Engineer: The target is an RNase III domain-containing protein from Myxococcota, possibly just one domain of it: MIDLRQRSVRTLAWLGDVEFEREVRFRLARRGDFSTDRLDSMKSRIVRAEAQARLLERILPELRADELALVQRGRNAAPPAARRGKGRSTREYRAATGLEALIAGWCIDEVSGRARFDALLGPLLDEAITDALAADARRPRRG

The starting binder is an antibody Fv: VH: QVQLVQSGAEVKKPGSSVKVSCKASGGSFSLYPMHWVRQAPGQGLEWIGRIDPKDGDTNYNQKFKGRATITADKSTSTAYMELSSLRSEDTAVYYCARNWGRYHDALGYWGQGTLVTVSS VL: QIQLTQSPSSLSASVGDRVTITCSASSSISFLYWYQQKPGKAPKAWIYYADFLASGVPSRFSGSGSGTDYTLTISSLQPEDFATYYCQQSDSTPLTFGGGTKVEIK

Modelled complex:
């Protein structure tokens, strides 16, 4: 029997990256009928490492011991990113990898994982999407 | 913003008891465990125990089991630590500290400390 | 019970120096925290989960490690970093702290 939790945390983060983006894309698409370039712009504001790091920071106090252990495995396994602001960028990249590993863990947990995602990240994603929509509406586009 | 305010300094004789209070504000008292940590003059930090205010469940450092009693009053958002059979080596600053998160003991918020001096 | 050994117990360094403090656990742990304490003050949470900075902590601070060996690093020491730093584990009760590392500005 293959248990995906036995895979490396890098594989879990790789899975979580897609699952997180899927959640964001569907939530954006439900809000209105936008061109794909506008959808990509709004999505990018939410899925970039800096935004994921902020999401992780906001949910950290509510994580159970096993969820937090998975986040730490993801943060510890992430390679140093070759980005400007070496220490700060590395921390954000590591945090994003931790969040993605956590999301994968929830996806694998068919019993309670969806409920955990919805309780902890759901409201924060709705807030982030509302902010992205407001920012998009103020831009002079399609003119 | 979470704030923890402790009762004032105390001077006690050996063999007596002390009860220190810790009033919490700015957060949900019943959701997060409260810890007691002491620090003898010039020394490091020593964990005494914790209480989960939700159900009153306690866990004590074995060193203090039988002498330390930790309680909580949800109606006043106040935790208490009582230490009995005091000795001179119990002279320390006693801190309350609240968990940062619900499920793990990272001590995110600290009271100002209460000096307890035990002398004859 | 899990013992935490900090090294060094004290150090003196100049403003701008890179400072490294170590914390070694007697057995493998997953949950390691750092606290900063200034004289006459309560400790402050400084680093959660080995390397996540608490709110308001300057980016010159970093943490690293896993298993038994953990470090706190200050990349460019500043005058306000004069304090004692403690590590703490929460993998098992009793919760235990390291003996502390006193950082003095020379």
């Amino acid at each position: 029997m293959i248990d995906l939790r036995q895979r490396s945390v890098r594989t879990l983060a790789w899975l979580g990256d897609v699952e997180f983006e899927r959640e964001v894309r569907f939530r954006l698409a439900r809000r209105g009928d936008f061109s794909t370039d506008r959808l990509d712009s709004m999505k990018s504001r939410i899925v970039r490492a800096e935004a994921q790091a902020r999401l992780l920071e906001r949910i950290l106090p509510e994580l159970r011991a096993d969820e937090l252990a998975l986040v730490q495995r993801g943060r510890n396994a992430a390679p140093p990113a070759a980005r400007r602001g070496k220490g700060r960028s590395t921390r954000e990249y590591r945090a994003a990898t931790g969040l993605e590993a956590l999301i994968a863990g929830w996806c694998i947990d068919e019993v309670s994982g969806r409920a955990r995602f919805d309780a902890l990240l759901g409201p924060l994603l709705d807030e982030a999407i509302t902010d992205a929509l407001a920012a998009d509406a103020r831009r002079p586009r399609r003119g | 913003q979470v704030q923890l305010v402790q009762s004032g300094a105390e001077v006690k004789k050996p063999g007596s008891s002390v009860k220190v209070s810790c009033k919490a504000s700015g957060g949900s008292f019943s959701l997060y465990p409260m810890h007691w940590v002491r620090q003898a003059p010039g020394q490091g930090l020593e964990w005494i125990g914790r209480i989960d205010p939700k159900d009153g469940d306690t866990n004590y450092n074995q060193k203090f089991k039988g002498r330390a009693t930790i309680t909580a009053d949800k109606s006043t958002s106040t935790a208490y630590m009582e230490l009995s059979s005091l000795r001179s080596e119990d002279t320390a600053v006693y801190y309350c500290a609240r968990n940062w998160g619900r499920y793990h003991d990272a001590l995110g918020y600290w009271g100002q400390g209460t000096l307890v001096t035990v002398s004859s | 019970q899990i013992q935490l050994t900090q090294s060094p117990s004290s150090l003196s360094a100049s403003v701008g120096d890179r400072v490294t403090i170590t914390c070694s656990a007697s057995s493998s742990i997953s949950f390691l925290y750092w606290y900063q304490q200034k004289p006459g003050k309560a400790p402050k949470a400084w680093i959660y989960y080995a390397d996540f900075l608490a709110s308001g902590v300057p980016s010159r601070f970093s943490g690293s490690g896993s298993g038994t060996d953990y470090t706190l690093t200050i990349s460019s020491l500043q005058p306000e970093d004069f304090a004692t730093y403690y590590c703490q584990q929460s993998d098992s009760t009793p919760l235990t702290f390291g003996g502390g590392t006193k950082v003095e500005i020379k």

How does it sit?

Analyst: Every structure and outcome here is a prediction, with no binding measurements behind it. Numbering runs sequentially along each chain, not by an antibody scheme.

Heavy CDR-H3 lies along the target loop from Pro61 to Arg64, and heavy Tyr32 reaches Glu62 in the same loop. Light CDR-L2 covers a neighbouring helical surface that includes target Leu60, Leu68, Gln72 and Arg75. Light CDR-L1 helps there, while the light framework reaches target Arg91.

Engineer: What happens with heavy tyrosine 103 to isoleucine, light tyrosine 49 to valine and light leucine 53 to glutamine?

Analyst: Heavy Tyr103 rests on target Glu62, Leu63 and Arg64, light Tyr49 on target Leu60, Leu68 and Gln72, and light Leu53 on target Arg91. The design scores below the start, which remains the baseline. No reliable pose emerges. Lost aromatic packing may matter, but no single swap can be blamed.

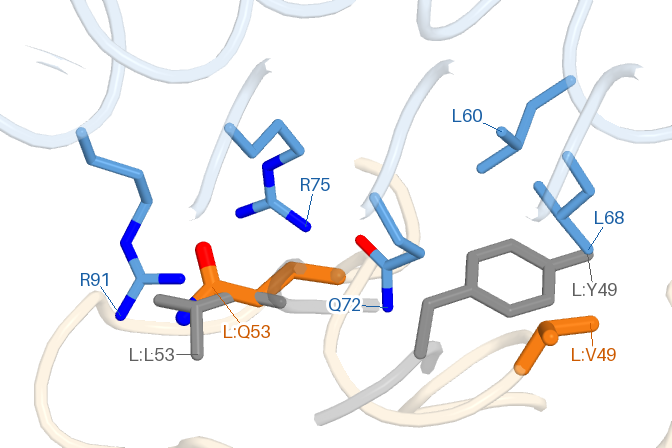
Light tyrosine 49 to valine and leucine 53 to glutamine near target Leu60, Leu68 and Arg91, with old side chains gray, new ones orange and target residues blue. Here and below, any dashes link polar atoms that lie close in one sampled model; the text follows the consensus of the predictions, so the two can differ.

Engineer: And heavy glycine 101 to aspartate?

Analyst: The glycine only grazes target Pro61. The swap brings a large predicted loss, and the binder's placement becomes uncertain. Perhaps this loop needs glycine's small size or flexibility, or the acid is repelled by target Glu62.

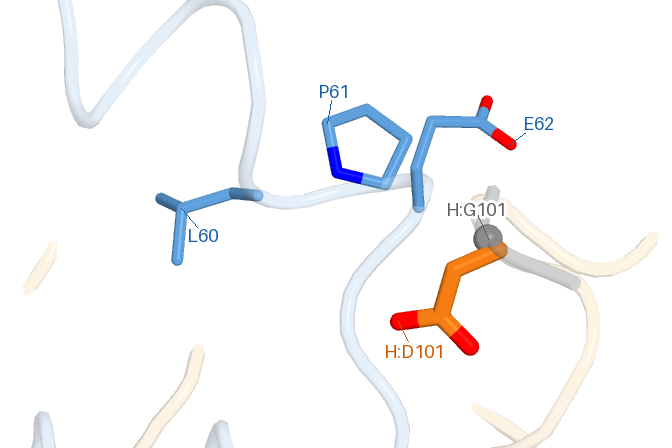
Heavy glycine 101 to aspartate, overlaid on the baseline pose beside target Leu60, Pro61 and Glu62.

Engineer: What about light tyrosine 49 to methionine?

Analyst: The ring lies against target Leu60, Leu68 and Gln72. Methionine is expected to enhance affinity, and this design becomes the baseline. It keeps those contacts and adds a backbone hydrogen bond to target Arg75, possibly because a flexible side chain lets the loop settle differently.

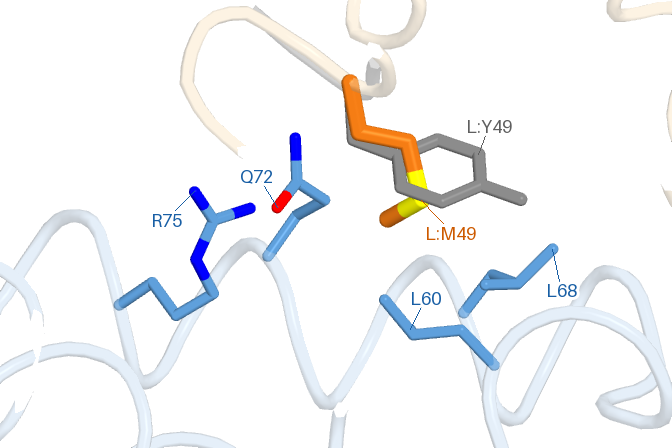
Light tyrosine 49 to methionine among target Leu60, Leu68, Gln72 and Arg75.

Engineer: How does heavy arginine 102 to glutamate fare?

Analyst: The arginine leans on target Glu62 and forms a salt bridge with it, while its backbone hydrogen-bonds to that of target Pro61. Glutamate is predicted to diminish binding sharply. There is no dependable pose, but charge reversal probably turns attraction into repulsion.

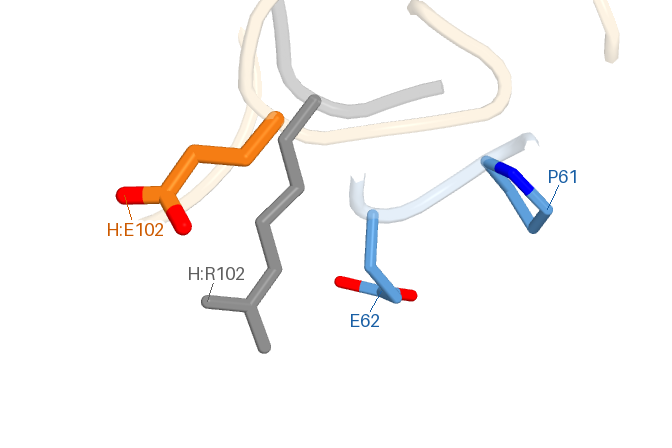
Heavy arginine 102 to glutamate beside target Pro61 and Glu62.

Engineer: Suppose the light chain takes phenylalanine 31 to leucine, methionine 49 to tyrosine and phenylalanine 52 to tryptophan.

Analyst: In the baseline, light Phe31 touches target Leu68 and Gln72, and light Met49 has the packing and backbone bond already described. Light Phe52 meets target Leu56, Glu57, Leu60, Arg75 and Ala95. The combination is a predicted gain, so all three swaps carry forward.

Light Trp52 covers the same residues, Leu31 only brushes target Leu68, and light Tyr49 contacts target Leu60 and Leu68 while its backbone bonds to target Gln72. Light Ser30 loses its bond to that glutamine. Elsewhere, heavy His104 gains contact with target Ala65, and light Ser59 and Phe61 gain backbone bonds to target Arg91. The larger ring may fill its site better, but its contribution is not isolated.

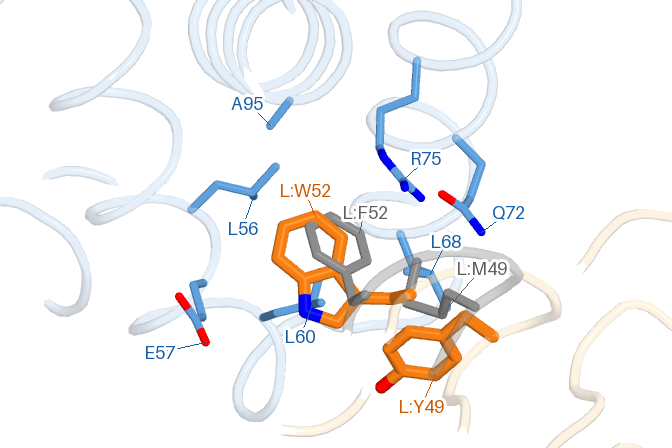
Light phenylalanine 52 to tryptophan and methionine 49 to tyrosine near target Leu56, Leu60, Leu68 and Arg75.

Engineer: What does light leucine 53 to aspartate do?

Analyst: The leucine lies against target Arg91. Predicted affinity is essentially unchanged, and the baseline keeps leucine. Aspartate makes a salt bridge with that arginine, which may only repay the lost packing and the cost of shedding water.

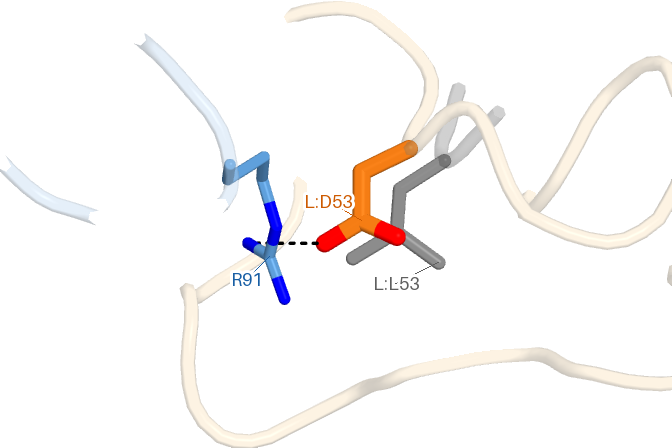
Light leucine 53 to aspartate beside target Arg91.

Engineer: How about heavy proline 33 to alanine, heavy arginine 102 to lysine and light tryptophan 52 to phenylalanine?

Analyst: Heavy Pro33 has no consistent target contact, heavy Arg102 holds target Pro61 and Glu62, and light Trp52 covers the patch around target Leu56. This design scores about level with the baseline, which stays.

Alanine likewise makes no lasting contact. Lysine keeps the backbone bond and packing but lacks the salt bridge. Phenylalanine gives up target Glu57 and Ala95, and light Ser59 loses its bond to target Arg91. These swaps seem tolerated together, though their effects could offset one another.

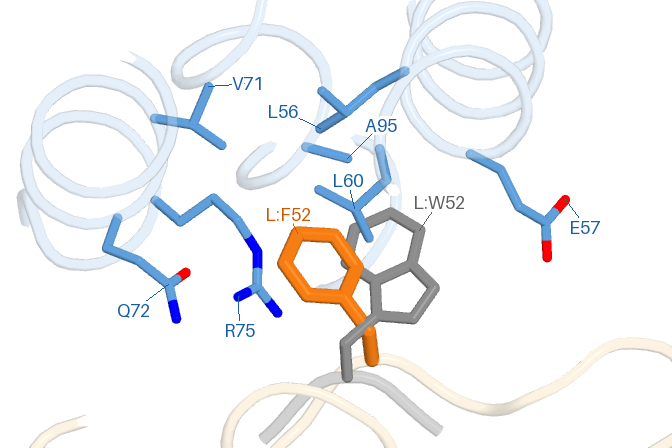
Light tryptophan 52 to phenylalanine near target Leu56, Glu57, Leu60, Arg75 and Ala95.

Engineer: Consider glycine 101 to valine, tyrosine 103 to leucine and histidine 104 to aspartate, all heavy.

Analyst: The glycine skims target Pro61, and the tyrosine spans target Glu62 to Arg64. The histidine bonds to the backbone of target Leu63 and touches target Ala65. Together the swaps are expected to reduce affinity greatly. With no trustworthy pose, crowding, lost ring packing and added negative charge all remain possible causes.

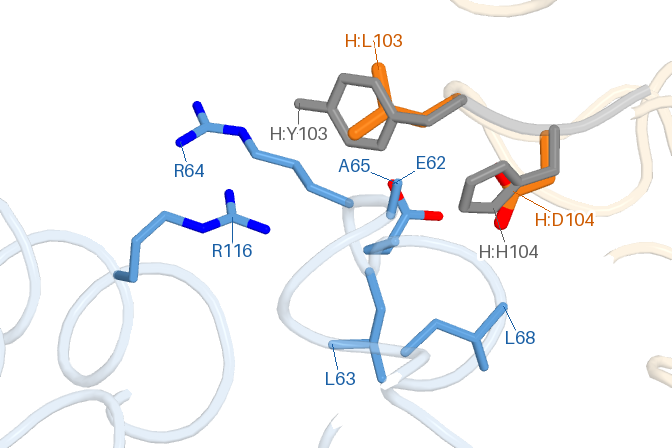
Heavy tyrosine 103 to leucine and histidine 104 to aspartate, overlaid on the baseline pose near target Glu62 through Ala65.

Engineer: And heavy tryptophan 100 to phenylalanine?

Analyst: The tryptophan sits on target Leu60 and Pro61. Replacing it gives a predicted loss. Phenylalanine touches both, but light Ser59 and Phe61 lose their backbone bonds to target Arg91. The larger ring may help set the angle of the whole Fv.

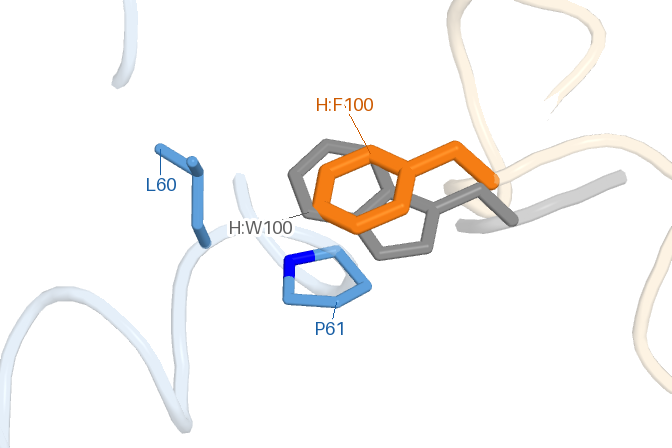
Heavy tryptophan 100 to phenylalanine against target Leu60 and Pro61.

Engineer: What comes of light tryptophan 52 to valine?

Analyst: That ring reaches target Leu56, Glu57, Leu60, Arg75 and Ala95. The design scores far below the baseline and cannot be placed with confidence. Valine is probably too short to span a patch that aromatic rings can cover.

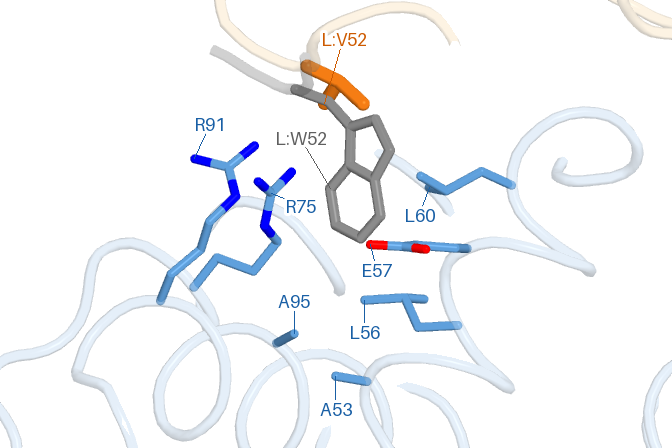
Light tryptophan 52 to valine near target Leu56, Leu60, Arg75 and Ala95.

Engineer: What about light aspartate 51 to valine?

Analyst: The aspartate forms salt bridges with target Arg75 and Arg94. Valine is predicted to boost binding greatly and joins the baseline.

It packs against target Arg75. Light Trp52 leaves target Glu57 but gains contact with target Val71 and a hydrogen bond to target Gln72, while light Tyr49 bonds to the backbone of target Leu60. The salt bridges may have been worth little after the cost of stripping water from the acid, and valine seems to let its neighbours fit better.

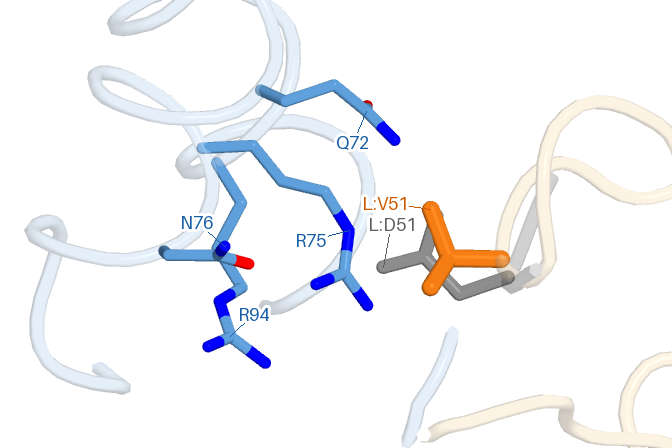
Light aspartate 51 to valine near target Gln72, Arg75 and Arg94.

Engineer: How does heavy tyrosine 32 to asparagine compare?

Analyst: The tyrosine hydrogen-bonds to target Glu62. This swap is expected to reduce affinity. Asparagine, probably too short to reach, makes no stable contact, and light Tyr49 loses its bond to target Leu60.

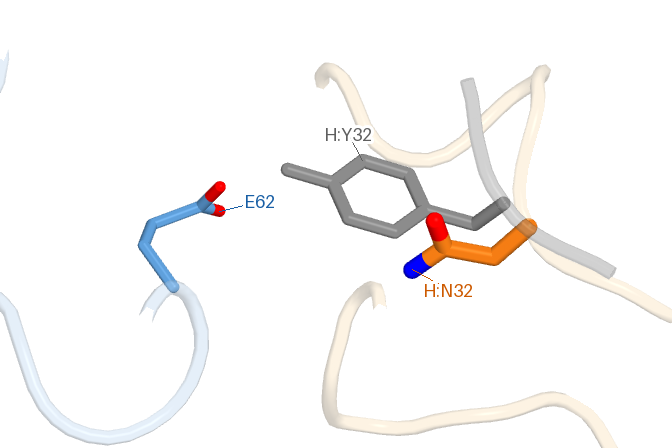
Heavy tyrosine 32 to asparagine beside target Glu62.

Engineer: Take heavy tyrosine 103 to threonine, with light valine 51 to aspartate and light tryptophan 52 to phenylalanine.

Analyst: The tyrosine lines target Glu62 to Arg64, and the valine touches target Arg75. The tryptophan contacts target Leu56, Leu60, Val71, Gln72, Arg75 and Ala95. The predicted loss is large.

Threonine holds only target Leu63, by packing and a bond to its backbone. Aspartate regains the salt bridge to target Arg75 and bonds to target Gln72. Phenylalanine misses target Val71 and Ala95, and light Phe61 loses its bond to target Arg91. The new polar contacts apparently cannot replace the lost packing, though the swaps' shares are unknown.

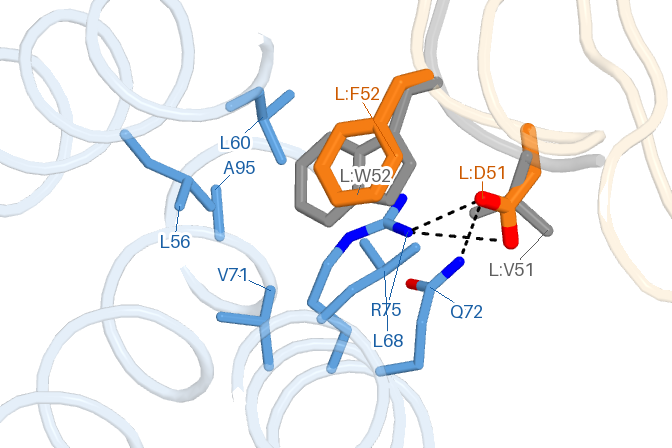
Light tryptophan 52 to phenylalanine and valine 51 to aspartate near target Leu56, Val71, Gln72 and Arg75.

Engineer: And heavy tyrosine 103 to lysine, light leucine 31 to phenylalanine and light tryptophan 52 to phenylalanine?

Analyst: The tyrosine and tryptophan start from those same contacts, and the leucine hardly reaches target Leu68. This design scores far below the baseline, with no convincing pose. Lysine near target Arg64 could be unfavorable, but the accompanying swaps prevent a firm assignment.

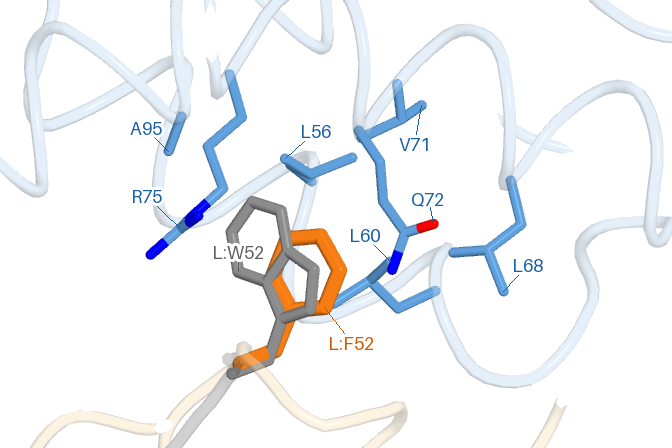
Light tryptophan 52 to phenylalanine near target Leu56, Leu60, Val71 and Arg75.

Engineer: What does heavy tryptophan 100 to methionine do?

Analyst: The ring covers target Leu60 and Pro61. Methionine is predicted to diminish binding severely and leaves the pose unresolved. Given the milder setback with phenylalanine on an earlier baseline, the site seems to need a broad, flat ring beyond simple hydrophobicity.

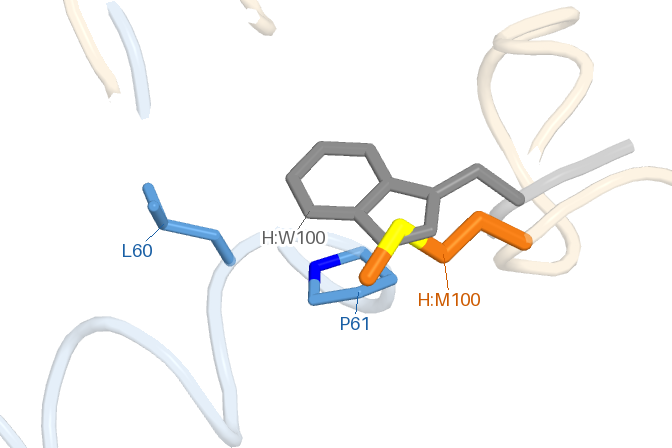
Heavy tryptophan 100 to methionine beside target Leu60 and Pro61.

Engineer: How about heavy arginine 102 to histidine?

Analyst: Arginine supplies the backbone bond to target Pro61 and the salt bridge to target Glu62. A large predicted loss follows the swap. Histidine makes only glancing contact with either. Shorter and mostly uncharged, it probably lacks the reach and positive charge that arginine and lysine share.

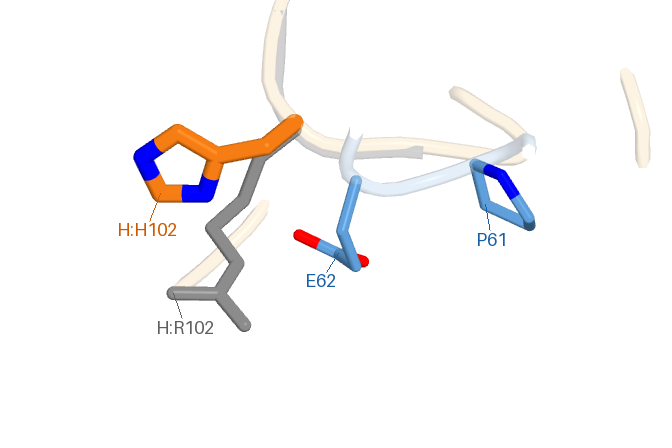
Heavy arginine 102 to histidine beside target Pro61 and Glu62.

Engineer: And heavy tyrosine 32 to phenylalanine?

Analyst: Again the tyrosine starts with a hydrogen bond to target Glu62. The design scores below the baseline, and phenylalanine has no persistent contact. Since the ring is retained, the hydroxyl is the likely contributor.

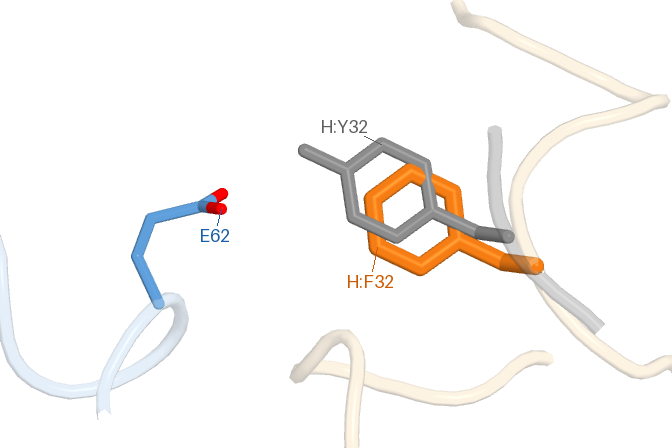
Heavy tyrosine 32 to phenylalanine beside target Glu62.

Engineer: Which design is best overall?

Analyst: The one carrying light phenylalanine 31 to leucine, aspartate 51 to valine and phenylalanine 52 to tryptophan, with light Tyr49 restored and the heavy chain unchanged. It scores far above the start, with a confidently predicted interface: VH: QVQLVQSGAEVKKPGSSVKVSCKASGGSFSLYPMHWVRQAPGQGLEWIGRIDPKDGDTNYNQKFKGRATITADKSTSTAYMELSSLRSEDTAVYYCARNWGRYHDALGYWGQGTLVTVSS VL: QIQLTQSPSSLSASVGDRVTITCSASSSISLLYWYQQKPGKAPKAWIYYAVWLASGVPSRFSGSGSGTDYTLTISSLQPEDFATYYCQQSDSTPLTFGGGTKVEIK

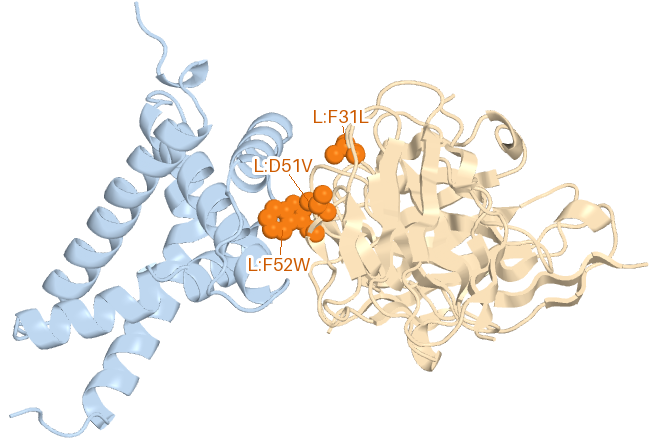
The final complex, with the target pale blue, the binder pale orange and side chains that differ from the start as orange spheres.

Engineer: What does this target want from a binder?

Analyst: Along target Leu60 to Ala65, the predictions favor a broad aromatic at heavy 100, a long positive side chain at heavy 102 and tyrosine's hydroxyl at heavy 32. They also support keeping heavy Gly101, Tyr103 and His104, although the last two change only in combinations.

On the target's helices, they favor a large aromatic at light 52 beside a small hydrophobic residue at light 51, even at the expense of salt bridges. Light 49 accommodates methionine or tyrosine, and light 53 takes leucine or aspartate against target Arg91. They argue against acids at heavy 101 or 102, near target Glu62, and against trading the rings at heavy 100 or light 52 for smaller, nonaromatic side chains.